Antibody Fv design against a BC1872 family protein

Target, a BC1872 family protein from Brevibacillus fortis: MTEKQIIETLATKGMEWELGRHAGELFWFEKGLLKTKEKDWNPLQNIADAWQVVEKIKEQTHFFVLSYAEDNEKYAWQADFDDVSVQKIGTGMTVQEAICNAALKVVTLTKR

Starting Fv, with VH and VL each numbered sequentially: VH: EVQLQQSGAELVKPGASVKLSCTSSGFTSKIAVMQWVKQRPEEGLEWIGRINTATGRIKYDPKFQGKATITVDTSSNTAYLQLNSLTSEDTALYYCTRGPPSDPDIMAYWGQGTLVTVSA VL: DIQMTQSPASLSASVGETVTITCRASGNIDDELSWFQQKQGKSPQLLVYSASNLADGVPSRFSGSGSGTQYSLKINSLQPEDFGTYYCQHYITIPATFGGGTKLEIK

Predicted complex (target, then binder):
């Protein structure tokens, strides 16, 4: 998946946001309420945006852990979303990447 | 070189327990998902369960709940599979597997297998 | 639990032929599917993960495809060393079940 595809998947399937136009620009909307400009939301690079994803997914998975191990810089961060029948683990060089990679695995479950 | 080295073959009596080991070497990350797989003679593969070594959380196939116990010793990079109340149905090869750091959930690396034979 | 139905159970083919092995999942597994090869007396080896990604060192004559509940492993230009048993596995939910296997015999 491309970075753009990851962001769009997390916005739509993760946050349950819909894309729409307002004043000639693209925005993310939650149940008709304006949230943020489409171009300004990036959980792969912005920790606050990544944390919005964590908070939303925690509504459906009851265990979340971030772990850090210095022994591999490229995959130093681990995010684990866990529940009874689910354990999805993402890794990355940054905590945002780990969160997003784990979240992608979880949000593909919500429409199943 | 990346390796998963499993303990040697076991010959055991019905009703006994056995504890199998799987030691990792050559991996660049101690954070891993270790998984166990059963294969009876001339049969297919059965998933037993997995452990996240960073959190200690374990998942089992319900069929193995109570039969199998998965543990890990992170200081020695060793995962364990204990099998309880052995019967002839437990005679099998037991494999350990591990994912790469980039995707811990896949079974990229496999041990050589440990044969457990349950014989009266 | 998601069940994996693998077909055919056995297959005979000649060197140089192209063969296709299929797996059907009882529910959507969203490309979280691996293919393994097990040669007689050896451990299974990962061929494909995420439905279509070749594992390191796997020859390009192997390819995975499919989506949703239907997945395939294709072997182009079959070689003598491709003899063995092939398994699919989903890993979308617990338990991460395997298909029943396909025994590939070389004529």
């Amino acid at each position: 998946m491309t970075e753009k595809q990851i962001i769009e998947t997390l916005a739509t399937k993760g946050m349950e946001w819909e894309l729409g136009r307002h004043a000639g620009e693209l925005f993310w909307f939650e149940k008709g309420l304006l949230k943020t400009k489409e171009k300004d939301w990036n959980p792969l690079q912005n920790i606050a945006d990544a944390w919005q994803v964590v908070e939303k997914i925690k509504e459906q998975t009851h265990f979340f852990v971030l772990s850090y191990a210095e022994d591999n810089e490229k995959y130093a961060w681990q995010a684990d979303f866990d529940d009874v029948s689910v354990q999805k683990i993402g890794t990355g060089m940054t905590v945002q990447e780990a969160i997003c990679n784990a979240a992608l695995k979880v949000v593909t479950l919500t429409k199943r | 070189e990346v390796q998963l080295q499993q303990s040697g073959a076991e010959l055991v009596k019905p009703g006994a327990s056995v504890k199998l080991s799987c030691t990792s070497s050559g991996f660049t990350s101690k954070i891993a998902v270790m998984q166990w797989v059963k294969q009876r003679p001339e049969e297919g593969l059965e998933w037993i369960g997995r452990i996240n070594t960073a959190t200690g959380r374990i998942k089992y196939d319900p069929k193995f709940q109570g039969k199998a116990t998965i543990t890990v010793d992170t200081s020695s990079n060793t995962a364990y599979l204990q099998l309880n109340s052995l019967t002839s149905e437990d005679t099998a090869l037991y494999y350990c597997t591990r994912g790469p750091p980039s995707d811990p959930d896949i079974m990229a690396y496999w041990g050589q297998g440990t044969l457990v034979t349950v014989s009266a | 639990d998601i069940q994996m139905t693998q077909s055919p159970a056995s297959l005979s083919a000649s060197v140089g032929e192209t063969v296709t092995i299929t797996c059907r999942a009882s529910g959507n597994i969203d490309d979280e599917l691996s293919w393994f090869q097990q040669k007689q007396g050896k451990s299974p080896q990962l061929l494909v993960y995420s439905a279509s990604n070749l594992a390191d060192g796997v020859p390009s004559r192997f390819s995975g495809s499919g989506s949703g509940t239907q997945y395939s492993l294709k072997i182009n230009s079959l070689q003598p060393e491709d003899f063995g048993t092939y398994y699919c596995q989903h890993y979308i939910t617990i338990p991460a079940t395997f298909g029943g296997g396909t025994k590939l015999e070389i004529k």

All structures and outcomes here were predicted computationally, and none was checked by experiment.

1. In the computational screen, I to N at VH position 31 was predicted to strengthen binding. In CDR-H1, the isoleucine had rested against target A69 and Q78, whereas the asparagine only grazed A69. Nearby, VH S29 gained a hydrogen bond to target N72, so the polar replacement may have helped by letting the loop settle differently. This variant became the incumbent.

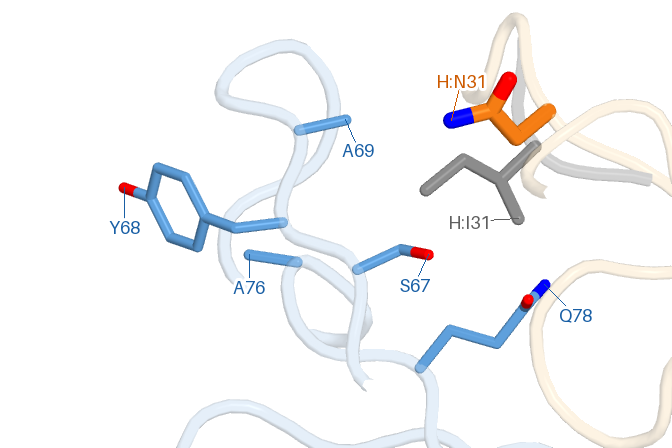
I to N at VH position 31, with the old side chain gray, the new one orange, and target residues including A69 and Q78 blue. The close-ups each come from a single predicted structure, whose polar contacts are dashed; the discussion ignores those that don't recur across predictions.

2. On this prediction, T to P at VH position 28, S to P at VH 29 and R to S at VH 57 would leave binding about the same. The CDR-H1 prolines gave up hydrogen bonds to target N72. In CDR-H2, the serine replaced packing against target F63 and a salt bridge to D82 with hydrogen bonds to D82 and Q87, which perhaps offset the losses. The incumbent stayed.

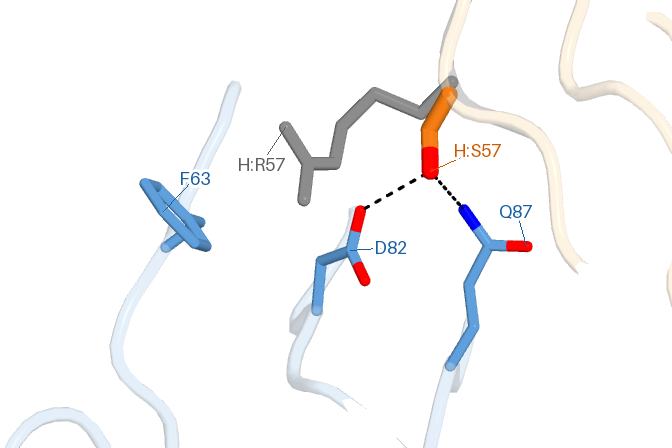
R to S at VH position 57, beside target F63, D82 and Q87.

3. With T to D at VH position 28 and Y to L at VL position 91, affinity was expected to decrease. The aspartate lay against target N72 without the threonine's hydrogen bond, and VH S29 also lost its bond to that residue. The CDR-L3 leucine preserved the backbone hydrogen bond to target K88. Either mutation could have caused the decline, and neither was kept.

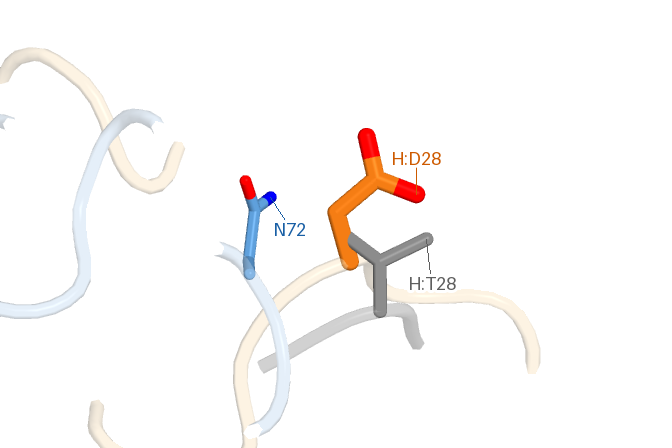
T to D at VH position 28, beside target N72.

4. The variant with N to T at VH position 52 and I to D at VL position 92 was judged about equal to the incumbent in predicted binding. The CDR-H2 threonine hydrogen-bonded to target Q87 in place of Q78 and D80. The CDR-L3 aspartate exchanged nonpolar contact with target L109 for salt bridges to K88 and R112. These trades apparently balanced, and the incumbent was retained.

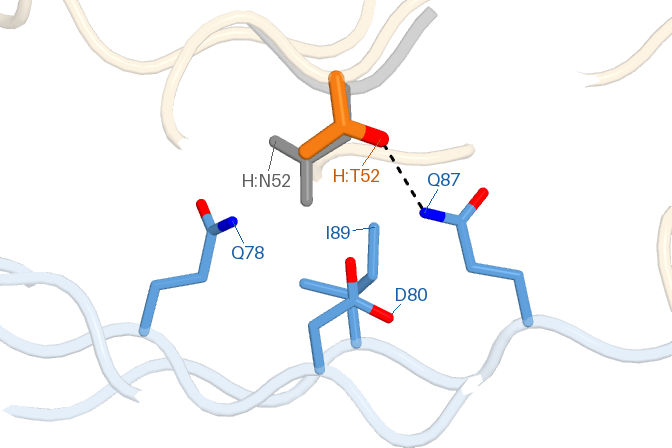
N to T at VH position 52, among target Q78, D80, Q87 and I89.

5. The computed outcome of N to S at VH position 52, T to L at VH 55 and E to Q at VL 32 was no real change in binding. The serine lost the hydrogen bonds to target Q78 and D80, while the larger leucine reached D82 and Q87 as well as V65. In CDR-L1, glutamine replaced the salt bridge to target K88 with hydrogen bonds to K88 and the K105 backbone. Nothing was carried forward.

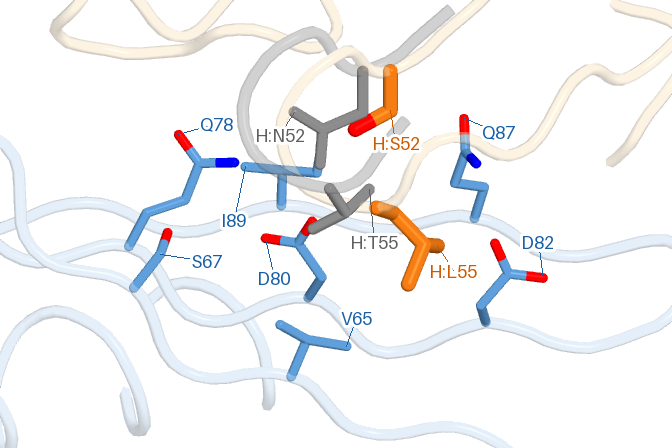
T to L at VH position 55 and N to S at VH 52, near target V65, Q78, D80 and Q87.

6. For S to K at VH position 29 with T to A at VL position 93, modelled binding held. The long lysine lay along target N72 and Y75 and hydrogen-bonded to Q78 instead of N72, while VH N52 lost its own bond to target Q78. VL position 93 made only glancing contact before and after. The incumbent was unchanged.

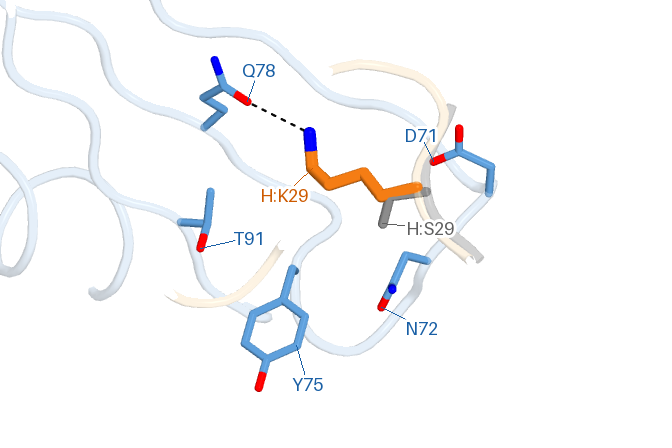
S to K at VH position 29, near target N72, Y75 and Q78.

7. In the screen, S to A at VH position 29 and D to S at VH 105 were predicted to leave binding essentially unchanged. The alanine lost the hydrogen bond to target N72, and the CDR-H3 serine lost the salt bridge to target K105, merely brushing I89. This suggested that neither interaction was essential. The mutations were not adopted.

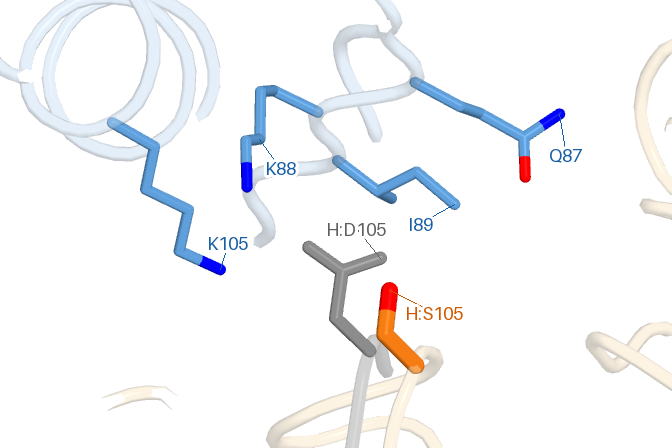
D to S at VH position 105, near target I89 and K105.

8. On this prediction, K to W at VH position 30, D to W at VH 105 and I to S at VL 94 would make binding much weaker. VH W30 lost the backbone hydrogen bond to target D71 and found no lasting partner. VH W105 pressed against target Q87 and I89 instead of pairing with K105, and VL S94 bonded to target Q87 instead of S85. The Fv shifted on the target, possibly to accommodate the bulky rings, and the variant was dropped.

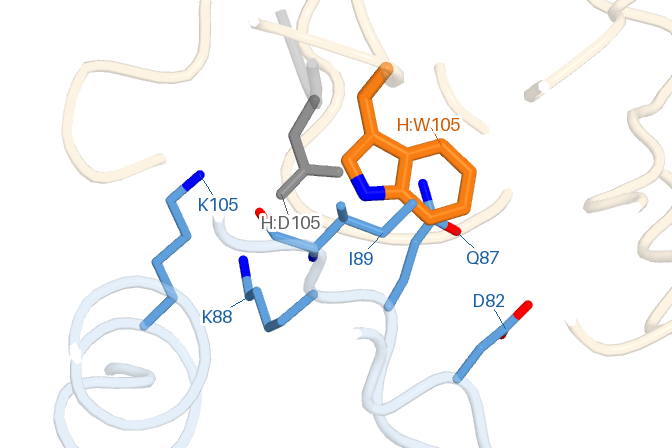
D to W at VH position 105, near target Q87, I89 and K105.

9. With I to V at VL position 92, T to V at VL 93 and I to Y at VL 94, affinity was expected to increase. This CDR-L3 stretch kept its backbone hydrogen bonds to target K88 and S85. VL V93 now rested on target S85 and VL Y94 on target Q87, while VL N28 gained contact with target T110 and R112. Better coverage of the target strand may explain the gain, though no mutation was isolated. All three entered the incumbent.

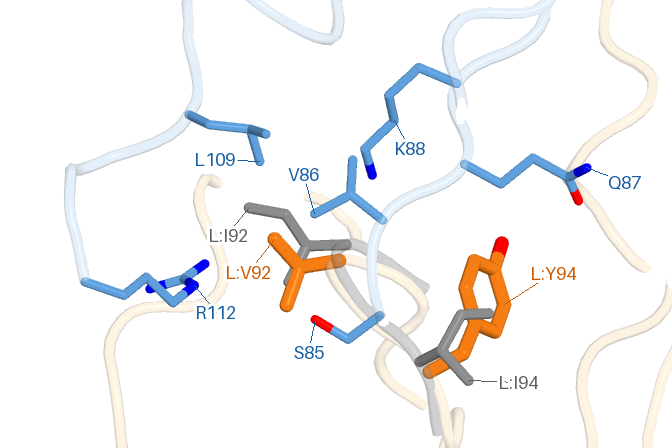
I to V at VL position 92 and I to Y at VL 94, along target S85, Q87 and K88.

10. The variant with K to R at VH position 59, S to L at VH 102 and D to E at VH 105 was judged far worse in predicted binding. The CDR-H2 arginine kept the salt bridge to target D82 but lost the bond to the V84 backbone. In CDR-H3, leucine met target A76 rather than Y75, and glutamate lost the salt bridge to target K105 despite keeping the charge. The Fv moved, suggesting that the larger side chains fitted poorly. The incumbent stood.

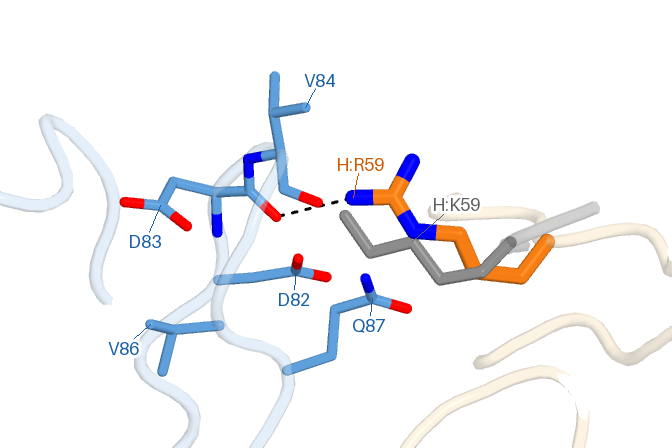
K to R at VH position 59, near target D82, D83, V84 and Q87.

11. The computed outcome of V to Y at VL position 92 and Y to Q at VL 94 was weaker binding. The backbone bonds to target K88 and S85 survived, and the new tyrosine reached target T108 and L109. However, the ring against target Q87 was gone, and VL N28 and D30 lost contacts with target L109, T110 and R112. The added bulk may have displaced CDR-L1. Both mutations were discarded.

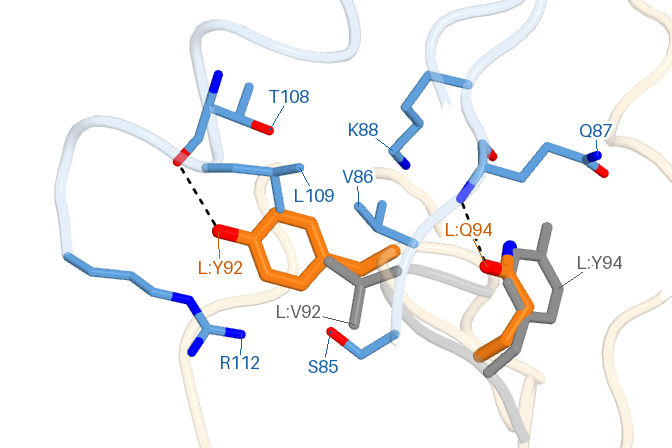
V to Y at VL position 92 and Y to Q at VL 94, near target S85, Q87, T108 and L109.

12. For T to K at VH position 55, S to L at VH 102 and E to Q at VL 32, modelled binding worsened sharply. The lysine still touched target V65, the leucine met K74 instead of Y75, and the glutamine again traded the K88 salt bridge for hydrogen bonds. That trade had been tolerated in trial 5, while the leucine had also featured in trial 10, making it a plausible but unproven cause. The incumbent remained.

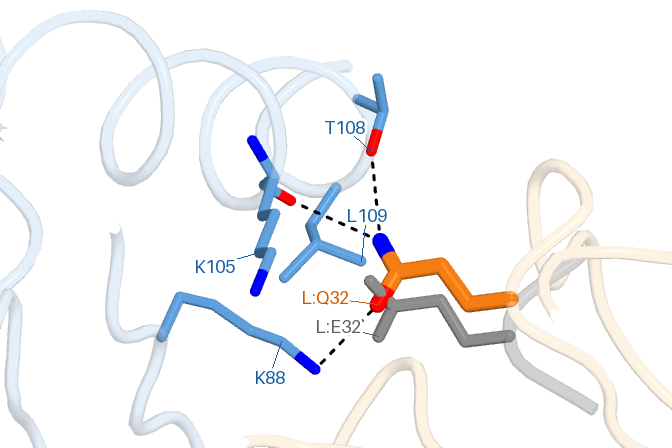
E to Q at VL position 32, near target K88 and K105.

13. In the screen, T to S at VH position 28 and N to T at VH 52 were predicted to strengthen binding. The serine gave up hydrogen bonding to target N72, and the threonine again bonded to target Q87 rather than Q78 and D80. Meanwhile VH N31 settled against target S67, bonding to its side chain and backbone. That rearrangement may have supplied the gain, but the threonine had brought no net benefit in trial 4 and could not be credited alone. Both mutations joined the incumbent.

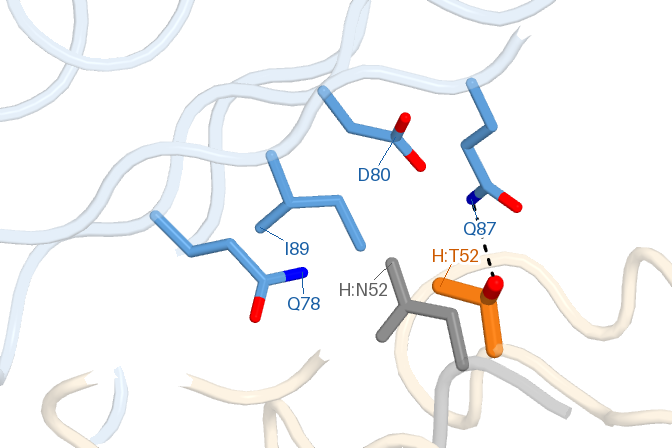
N to T at VH position 52, with target Q78, D80, Q87 and I89.

14. On this prediction, K to S at VH position 59 and V to T at VL position 93 would make binding much weaker. The serine still bonded to the target V84 backbone but lost the salt bridge to D82, the bond to the D83 backbone and the packing against Q87. VL position 93 stayed marginal, so losing the lysine was the likelier cause, even though VH R50 now paired with target D82. Neither mutation was kept.

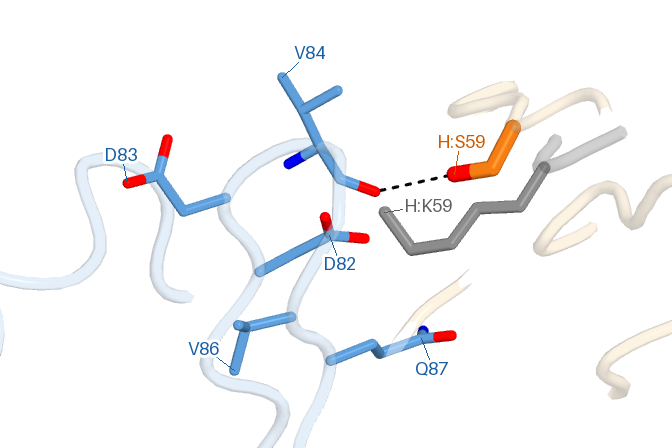
K to S at VH position 59, near target D82, D83, V84 and Q87.

15. With T to I at VH position 55, affinity was expected to decrease. The isoleucine kept contact with target V65 and extended to D80, while VH N31 lost its bond to the target S67 backbone. A branched nonpolar group may have sat poorly against the carboxylate, but contacts were also gained elsewhere and the cause remained unclear. The threonine stayed.

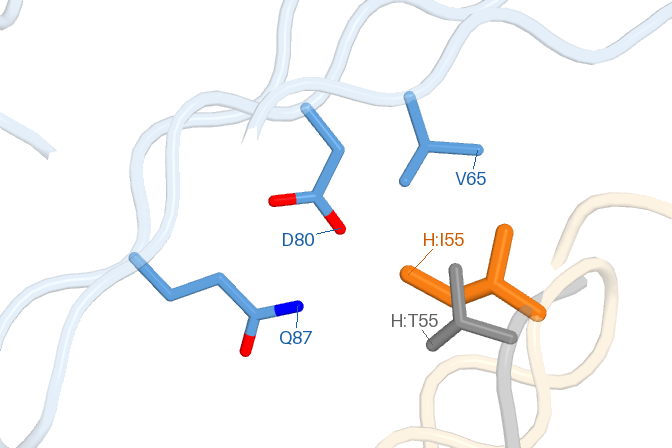
T to I at VH position 55, near target V65, D80 and Q87.

16. The variant with A to T at VH position 54 was judged roughly equivalent to the incumbent in predicted binding. Both side chains at this CDR-H2 position only skimmed target S67 and Q78, and the added hydroxyl found no partner on the target. The alanine was retained.

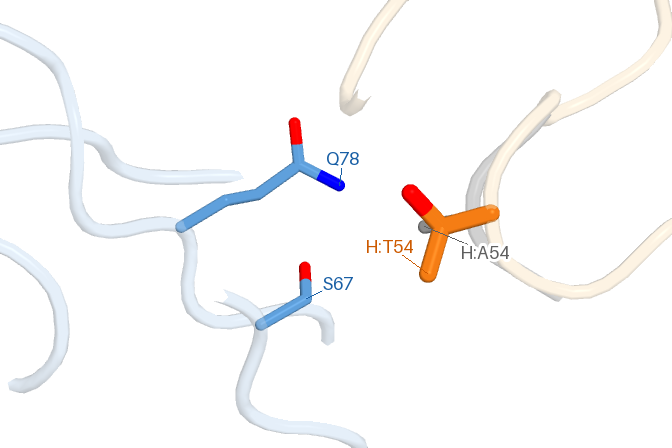
A to T at VH position 54, near target S67 and Q78.

17. The computed outcome of D to L at VH position 105 was a large loss of binding. The aspartate had by now only faint contact with target I89 and K105. The leucine lay against target I89, but VH K59 and VL Y94 lost their packing against target Q87, and VH N31 its bond to the target S67 backbone. A larger hydrophobic residue here apparently disturbed the wider interface. It was rejected.

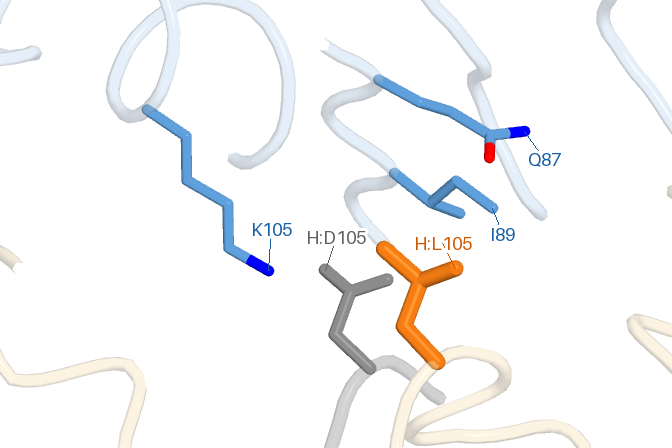
D to L at VH position 105, near target Q87, I89 and K105.

18. For S to Y at VH position 28 with R to Y at VH 57, modelled binding worsened. VH Y28 leaned on target D71, while VH Y57 kept contact with target F63 but could not form the salt bridge to D82. VH N31 also lost contacts with target S67. Either loss could have contributed, and the incumbent was kept.

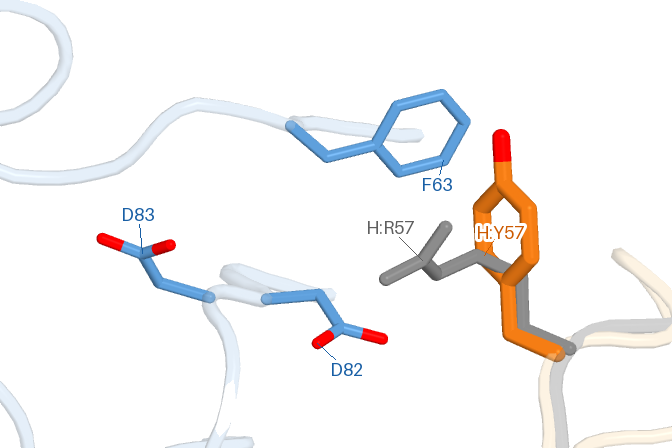
R to Y at VH position 57, near target F63, D82 and D83.

The best design came from trial 13 and was predicted to bind far better than the starting Fv. It carried VH S28, N31 and T52 together with VL V92, V93 and Y94.

Final sequence: VH: EVQLQQSGAELVKPGASVKLSCTSSGFSSKNAVMQWVKQRPEEGLEWIGRITTATGRIKYDPKFQGKATITVDTSSNTAYLQLNSLTSEDTALYYCTRGPPSDPDIMAYWGQGTLVTVSA VL: DIQMTQSPASLSASVGETVTITCRASGNIDDELSWFQQKQGKSPQLLVYSASNLADGVPSRFSGSGSGTQYSLKINSLQPEDFGTYYCQHYVVYPATFGGGTKLEIK

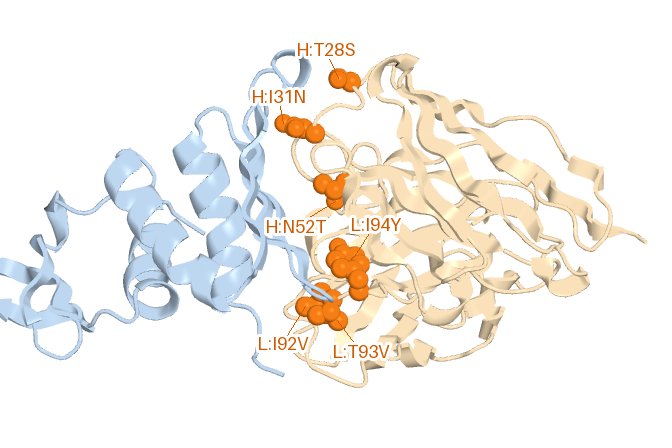
The whole final complex, with the target pale blue, the binder pale orange and side chains that differ from the start as orange spheres.

Overall, the predictions favored a binder that matched the charges on the target's strands: VH R57 and K59 against target D82, and VL E32 against target K88. The lysine, which also bonded to the target backbone at D83 and V84, appeared the hardest to replace. Target Q87 was surrounded by hydrogen bonds from VH R50 and T52 and packing from VH K59 and VL Y94. In CDR-H3, VH P101, S102 and P104 supplied compact side chains against target Y75, I89 and T91.

The predictions also favored a polar asparagine at VH 31 near target S67, and threonine over isoleucine at VH 55. In CDR-L3 they favored valines at VL 92 and 93 combined with an aromatic ring at VL 94, with the backbone bonds to target S85 and K88 intact. VH 29 and 54 appeared tolerant of change.

The clearest thing to avoid was a larger residue at VH 105, where the small, polar aspartate and serine were tolerated. Leucine at VH 102 and replacements for VH K59 were also disfavored, although they were tested only alongside other mutations.